Shaping a nanobody against a 2'-5' RNA ligase

A surface made largely of loops, with aromatic rings and prolines lying beside acidic side chains, asks two things of a binder. It must cover the nonpolar groups, and it must offer polar partners to any carboxylates it shields from water. This is the problem posed by a site on the 2'-5' RNA ligase of Thermanaerothrix.

Target sequence: MSFAVELYFGPPAEMLVLQVWGWLAEARVSSSMRESGYRPHLSLGISDRLHLGEVVAALEQFARQYAPFPLTFSSLGVFPTPEATVYLGVTVTHFLLNFHAQFQTVFEPCTEGLWEHYRVGAWVPHCTLAFGLPSNRVPEAIAIAQRVTLPIQTQGIALGITEVSPAHSKSLRLFPLGGGAVLNPAL

Starting nanobody (VHH): QVQLVESGGGLVQAGGSLRLSCAASGSTSSINSMGWYRQAPGKQRDFLAVISFRGSTNYADSVKGRFTISRDNAKNTAYLQMNSLKVEDTAVYYCAAWKGHADGADYWGQGTQVTVSS

Co-folded model of the target and the binder:
């Protein structure tokens, strides 16, 4: 098991991402995201282990400090290895980088085995459309994803803690930005 | 905190077969994909084959039909069955594993030597 903290965004953009996941699966290019149990998201941090009580308290406080804020999906990208990831790229603003850096000051002390790609200075903000994709299927995945018109303007609205394995994902907690009670994972 | 250990390399005559194994240990529950690469002296590391947790496979054109990748998820082990070996297949063979972000393999093995003699 690993644990992710995810940033969620507004319903119009969320529905578009779900639609792309559907198109990729229907075309038999990739069902990785549709079968994952994930909600459309950006991952802020992933770790092998998590001190759940400590991180819940810390993220509740952290989320209260921020109102919902603008996010823009402005590109399609690839993490290009034989097991490729195709993604929507996020416009990188000073605010987003500072938000992530502040998040890491709160998150990292609550973790063991923080994944290196999510450290400050290494983080590439993205919304996954397909993972584990053979490199020769990348052109097809991009062609399908291009049906969506970019840029997509939305808002980051909530954080979530997700328990993850290759077989499934499970939402553990939801933290609306701007405060409020810690909610059960069902939205 | 994943360690990969390759085994099954050695000397084999051209036309022969070898089966390589890669055992993963440590925090293995987050491994999504496992794969094989090789590197001949003075050359870049070449991709050979990859297998996802769900069993999807991909092969380099140079080894399609001769090499087969498989995995046993219960043992956290990937296998490379190599048939119809050629002298050009002589290399150090490396196992790789990914957690899901594909900027490059997250983990690499130490390598195992395969030598194909004529």
């Amino acid at each position: 098991m690993s644990f992710a903290v995810e940033l969620y965004f507004g319903p119009p953009a969320e529905m578009l991402v779900l639609q792309v996941w559907g198109w990729l699966a229907e075309a038999r290019v990739s069902s990785s995201m549709r079968e994952s149990g994930y909600r459309p998201h950006l991952s802020l941090g992933i770790s092998d282990r998590l001190h759940l009580g400590e991180v819940v308290a810390a993220l509740e406080q952290f989320a209260r400090q921020y109102a919902p804020f603008p996010l823009t999906f402005s590109s399609l990208g690839v993490f290009p290895t034989p097991e490729a990831t195709v993604y929507l790229g996020v416009t990188v603003t000073h605010f987003l980088l500072n938000f992530h850096a502040q998040f890491q000051t709160v998150f990292e002390p609550c973790t063991e085995g923080l994944w290196e790609h999510y450290r400050v200075g290494a983080w590439v903000p993205h919304c996954t459309l397909a993972f584990g994709l053979p490199s020769n299927r990348v052109p097809e995945a991009i062609a399908i994803a291009q049906r969506v018109t970019l840029p997509i303007q939305t808002q980051g609205i909530a954080l979530g803690i997700t328990e993850v394995s290759p077989a499934h994902s499970k939402s553990l907690r939801l933290f609306p930005l701007g405060g409020g009670a810690v909610l059960n994972p069902a939205l | 905190q994943v360690q990969l250990v390759e085994s099954g390399g050695g000397l084999v005559q051209a036309g022969g077969s070898l089966r390589l194994s890669c055992a993963a240990s440590g925090s293995t529950s987050s491994i999504n994909s496992m794969g094989w690469y090789r590197q001949a002296p003075g050359k870049q590391r070449d991709f050979l084959a990859v297998i996802s947790f769900r069993g999807s496979t991909n092969y380099a054109d140079s080894v399609k039909g001769r090499f087969t990748i498989s995995r046993d998820n219960a043992k956290n082990t990937a296998y490379l069955q190599m048939n119809s070996l050629k002298v050009e297949d002589t290399a150090v063979y490396y196992c790789a594993a990914w957690k899901g972000h594909a900027d490059g393999a997250d983990y690499w093995g130490q390598g195992t030597q395969v030598t194909v003699s004529s």

All structures and outcomes here are computed predictions of binding, not measurements. Residues are numbered sequentially along each chain, not by an antibody scheme, and every mutation is in the binder.

In the starting model, binder Tyr37 and Phe47 rest against target Pro82, binder Ser33 hydrogen-bonds to target Glu83, and binder Lys99 forms a salt bridge with target Asp48. This design serves as the current lead until a candidate outranks it.

1. F53W/D103Q is predicted to be helpful. In CDR2, Phe53 lies against target Pro166 and Ala167, whereas Trp53 keeps only the proline. In CDR3, Gln103 meets target Phe79 and His117 just as the aspartate does. Elsewhere, binder Asn58 gains a hydrogen bond to the backbone of target Pro82, and binder Ser30 loses its packing against target Trp115. A neutral amide may suit aromatic neighbours better than a carboxylate, but neither mutation can be credited alone. Both are carried forward.

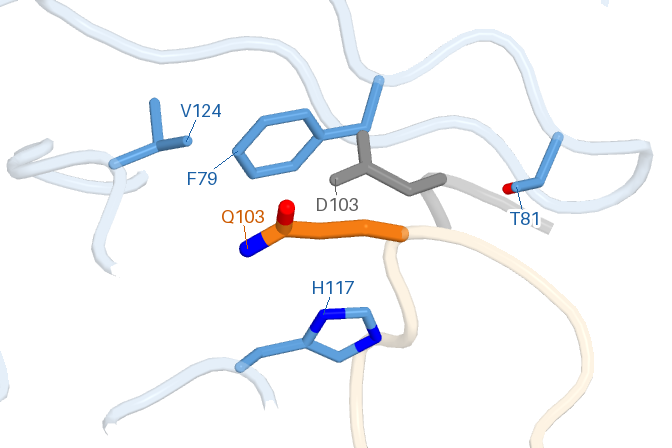
D103Q beside target Phe79, Thr81, His117 and Val124, with the old side chain gray, the new one orange and target residues blue. Dashes in these pictures mark polar contacts in a single prediction; the description keeps to bonds found in a majority of the models.

2. W53S/Q103G leaves predicted binding essentially unchanged. Ser53 only grazes target Pro166, and Gly103 gives up most contact with target Phe79 and His117. Their loss may be offset as binder Ala102 settles against that phenylalanine and the backbone of binder Gly104 hydrogen-bonds to that histidine. The current lead stays.

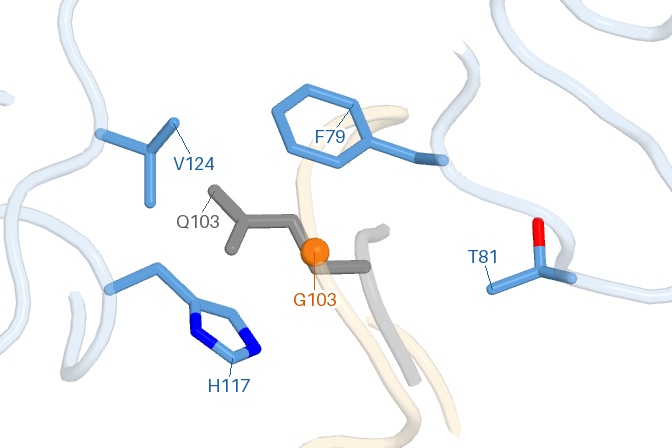
Q103G with target Phe79, Thr81, His117 and Val124.

3. S29N is predicted to be harmless but brings no gain, and is not kept. Serine and asparagine alike merely brush target Met1, suggesting that this CDR1 position is peripheral.

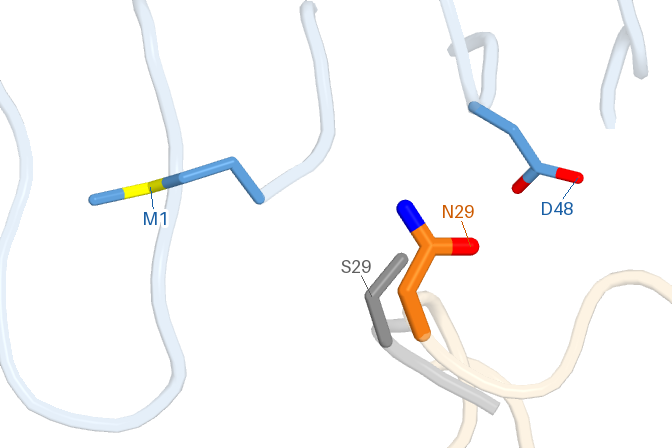
S29N with target Met1 and Asp48.

4. W98I/H101W ranks lower. In the current lead, CDR3 residues Trp98 and His101 rest on target Pro82 and Phe131, respectively. The candidate cannot be placed reliably, so contacts cannot show whether removing one ring or enlarging the other is responsible.

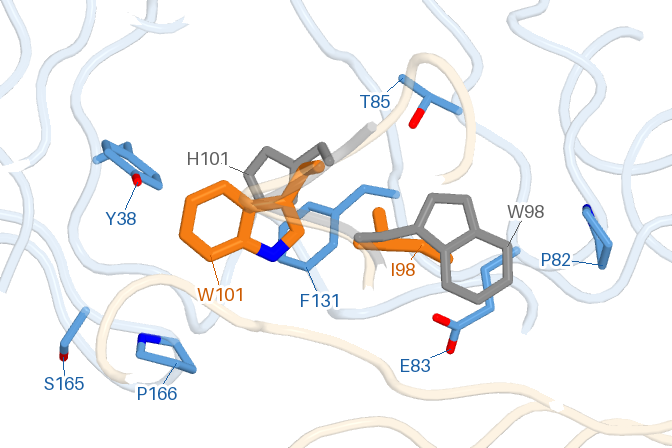
W98I/H101W with target residues including Tyr38, Pro82 and Phe131.

5. With S30K/S52W, predicted binding is greatly reduced. Ser30 in CDR1 lightly contacts target Asp48 and Trp115, and Ser52 in CDR2 just reaches target Glu83. One or both larger replacements may lack room, though the model yields no dependable arrangement to inspect.

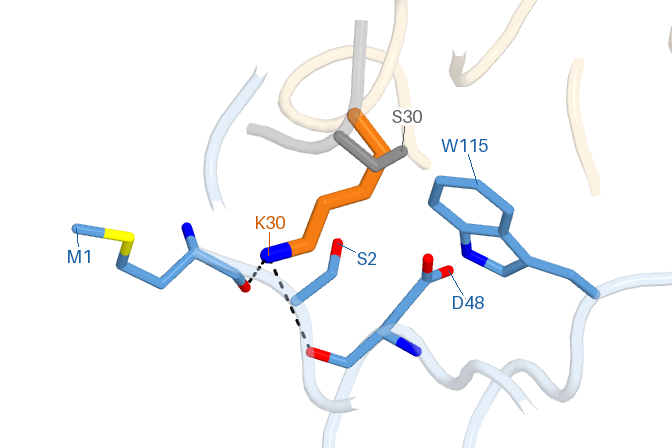
S30K with target Met1, Ser2, Asp48 and Trp115.

6. S33E/V50R is predicted to be very harmful. Before mutation, Ser33 in CDR1 hydrogen-bonds to target Glu83, and Val50 in CDR2 covers target Pro82 and Glu83. Afterwards the binder's placement is uncertain. Glutamate could repel the target acid, and arginine could crowd a space suited to a compact nonpolar group.

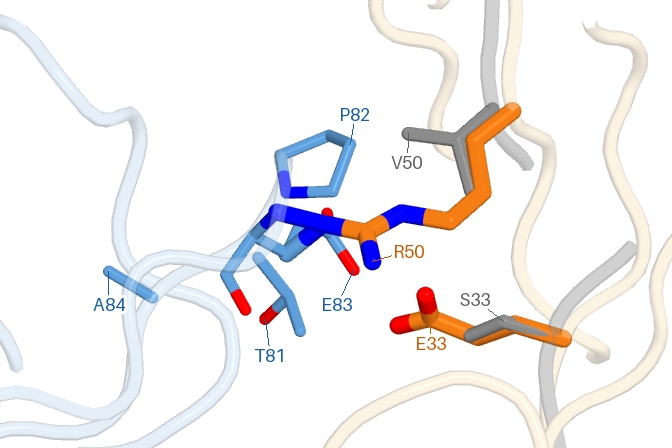
S33E/V50R with target Thr81, Pro82, Glu83 and Ala84.

7. W98F/A105V ranks far higher and becomes the current lead. Where Trp98 packs against target Pro82, Phe98 meets both that proline and target Thr81, while binder His101 gains target Tyr38. The smaller ring may let CDR3 sit more snugly. Position 105 makes no lasting target contact as either alanine or valine, but it could shape the loop, so the gain belongs to the pair.

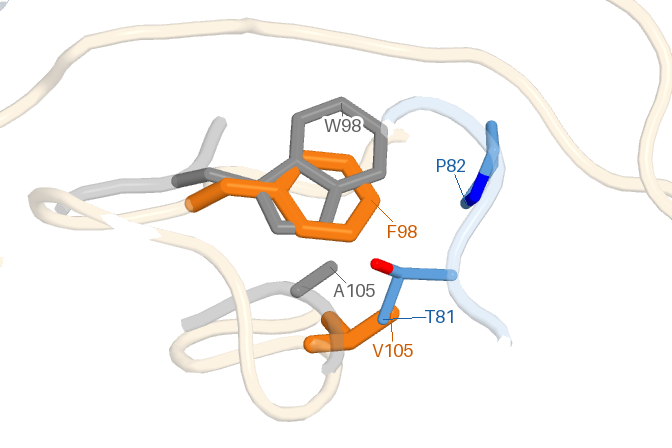
W98F/A105V with target Thr81 and Pro82.

8. G104M reduces predicted binding. Gly104 in CDR3 skims target Thr81 and His117, whereas methionine packs against the histidine. The added contact does not explain the loss; perhaps the loop needs the backbone freedom of glycine.

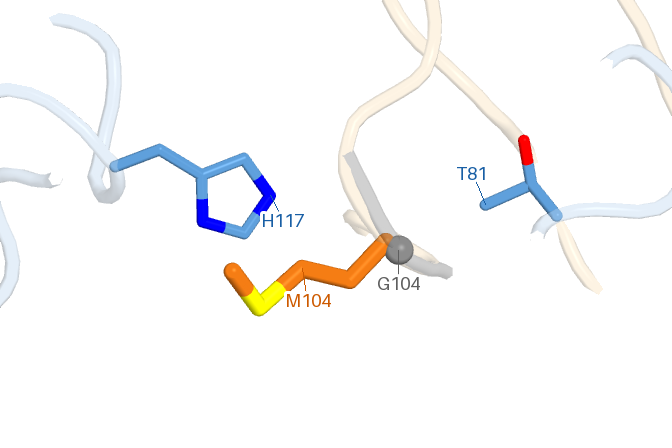
G104M with target Thr81 and His117.

9. D106W ranks far lower. Asp106 in CDR3 hydrogen-bonds to target His117, but tryptophan lies against target Thr81 and Pro82, and the binder shifts. CDR1 gains hydrogen bonds to the backbone of target Met1 and Ser2, while binder Ser30 loses one to target Asp48. Binder Phe47 and Val50 both lose their hold on the proline, suggesting that the new ring displaces useful packing.

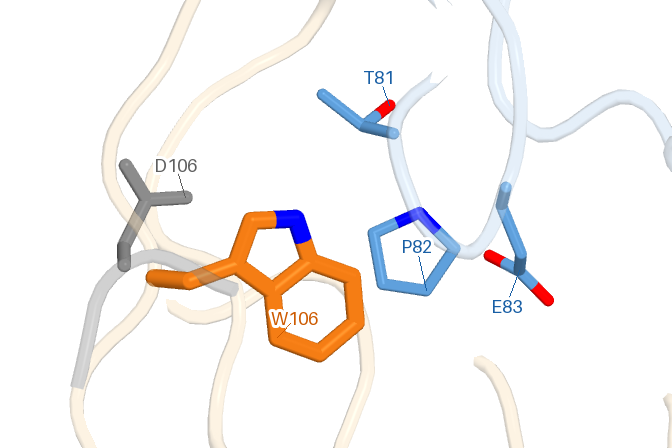
D106W with target Thr81, Pro82 and Glu83, the old binder laid onto the new pose.

10. W53D/H101F is predicted to be harmful. Asp53 abandons the tryptophan's contact with target Pro166. Phe101 reaches that proline and keeps target Tyr38 and Phe131, but lacks the polar nitrogens of histidine. Binder Ser30 also loses its hydrogen bond to target Asp48. Since serine at 53 is tolerated in candidate 2, lost bulk alone is a doubtful explanation; the new charge or the change at 101 may matter.

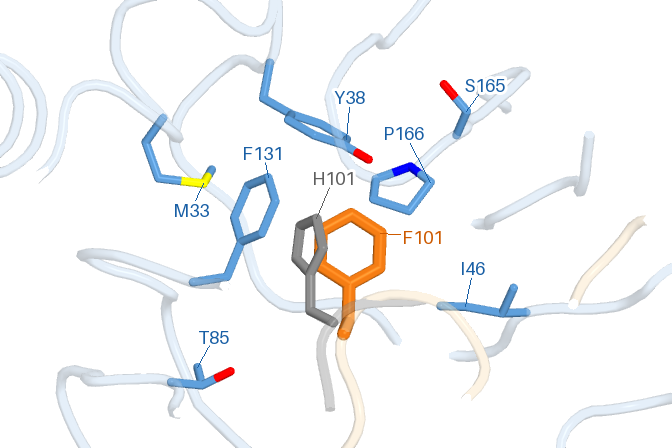
H101F with target residues including Tyr38, Phe131 and Pro166.

11. R54D improves predicted binding and joins the current lead. Arg54 in CDR2 scarcely reaches target Ala167, and aspartate has no consistent target partner, so the effect is probably indirect. Binder Ser52 now hydrogen-bonds to target Glu83, and binder Trp53 extends onto target Ala167. These gains appear to outweigh two losses: the bond from binder Asn58 to the backbone of target Pro82, and the packing of binder Phe98 against target Thr81.

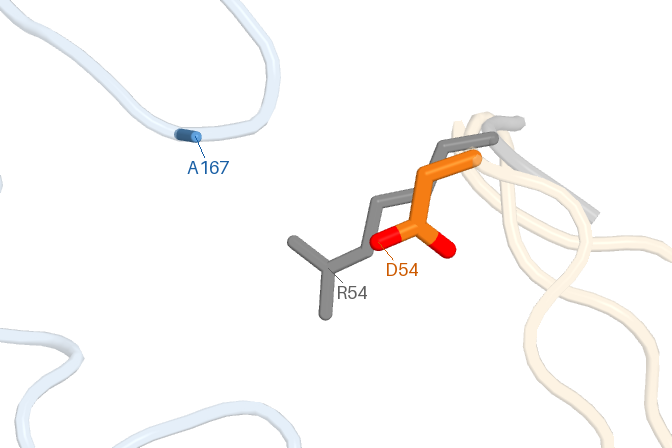
R54D with target Ala167.

12. G104Y/D106Y sharply reduces predicted binding. In the current lead, both CDR3 positions make only glancing contact with target His117. Both tyrosines press against it, and Tyr106 adds a hydrogen bond. These contacts do not account for the result, which echoes the separate enlargements in candidates 8 and 9.

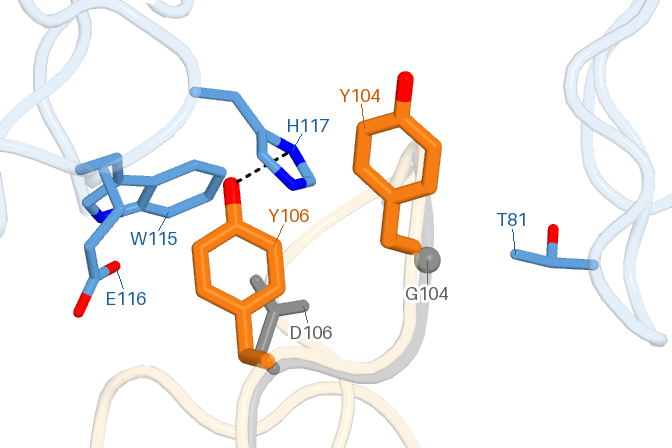
G104Y/D106Y with target Thr81, Trp115, Glu116 and His117.

13. G104P is predicted to be strongly harmful. Yet the glycine's faint contact becomes a backbone hydrogen bond to target His117, binder Asp106 bonds to the same histidine, and the backbone of binder His101 bonds to target Thr85. Proline, methionine and tyrosine all restrict the backbone more than glycine does, so loop strain is a plausible common cost.

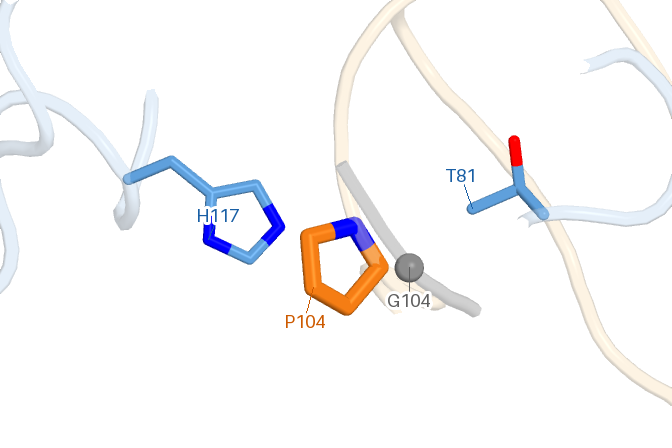
G104P with target Thr81 and His117.

14. N32A ranks about level with the current lead and is not adopted. In CDR1, alanine lies against target Pro166 as asparagine does, so the amide seems dispensable. Binder Asn58 regains its bond to target Pro82, and binder Ala102 adds packing against target Thr81 and a backbone hydrogen bond to target Thr85, without evident benefit.

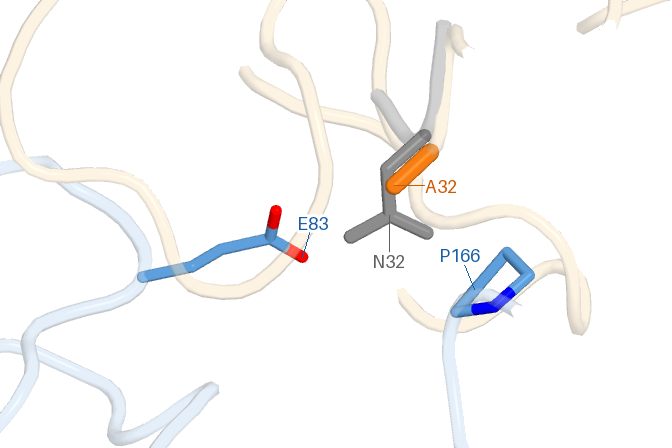
N32A with target Glu83 and Pro166.

15. S52R ranks much lower. The serine's hydrogen bond to target Glu83 gives way to a salt bridge and packing with the same residue. The charges are complementary, but accommodating and desolvating a long arginine may cost more than the pairing returns. Candidate 5 is also consistent with a size limit here.

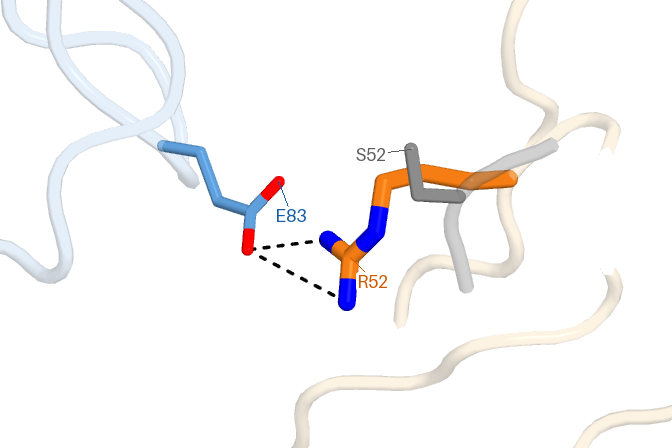
S52R with target Glu83.

16. With G100M, predicted binding is about the same. Gly100 in CDR3 hardly contacts target Trp115, whereas methionine spreads across target Trp115, Val164, Ser165 and Pro166. However, binder Lys99 loses its salt bridge to target Asp48, and the two effects may cancel. The current lead keeps glycine.

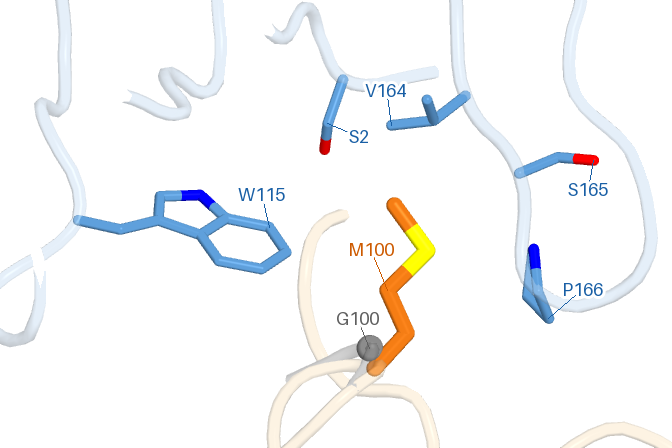
G100M with target Ser2, Trp115, Val164, Ser165 and Pro166.

17. S33R greatly reduces predicted binding. In place of the serine's hydrogen bond to target Glu83, arginine forms a salt bridge with that residue and bonds to its backbone. Binder Asn58 and Asp106 also gain hydrogen bonds, but packing is lost between binder Val50 and target Glu83, and between binder Trp53 and target Ala167. The long side chain may unsettle neighbouring CDR2.

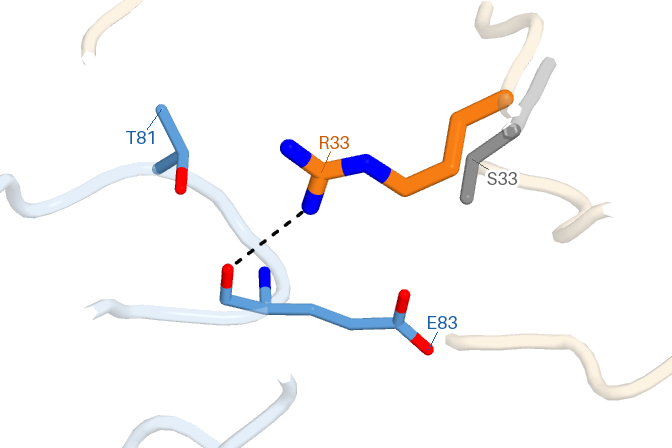
S33R with target Thr81 and Glu83.

The best design overall is candidate 11, which carries F53W/R54D/W98F/D103Q/A105V. It ranks far above the start, and its interface is predicted with confidence.

Final sequence: QVQLVESGGGLVQAGGSLRLSCAASGSTSSINSMGWYRQAPGKQRDFLAVISWDGSTNYADSVKGRFTISRDNAKNTAYLQMNSLKVEDTAVYYCAAFKGHAQGVDYWGQGTQVTVSS

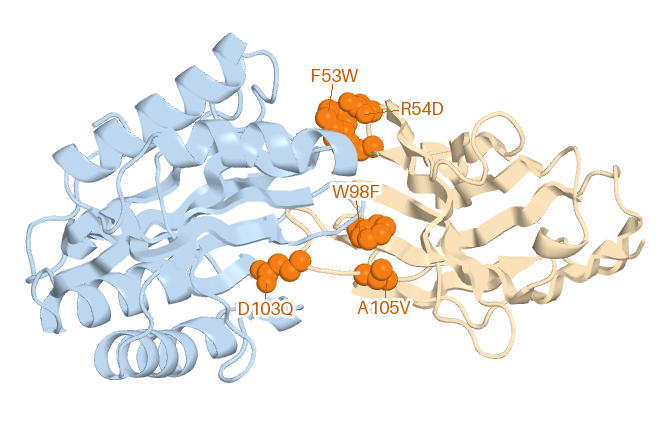
The final complex, with the target pale blue, the binder pale orange and side chains that differ from the start as orange spheres.

For this target, the predictions favor nonpolar cover around its Pro82, supplied by binder Phe47, Val50 and Phe98, the last introduced together with Val105. At target Glu83 they favor small hydroxyl donors, binder Ser33 and Ser52, over arginine.

The remaining modelled interface sets binder His101 against target Tyr38 and Phe131, binder Gln103 against target Phe79 and His117, and binder Asn32 and Trp53 against target Pro166. Of these binder positions, 32 accepts a smaller residue, as do 53 and 103 when changed together. Binder Ser30 and Lys99 flank target Trp115, with the lysine supplying a positive partner for target Asp48. At binder position 54, just off the interface, aspartate is favored over arginine.

The predictions disfavor bulk at binder positions 33 and 52, replacement of binder Gly104, and a large aromatic in place of binder Asp106. They favor side chains that fit the existing loops, since an added salt bridge or hydrogen bond often accompanies weaker predicted binding here.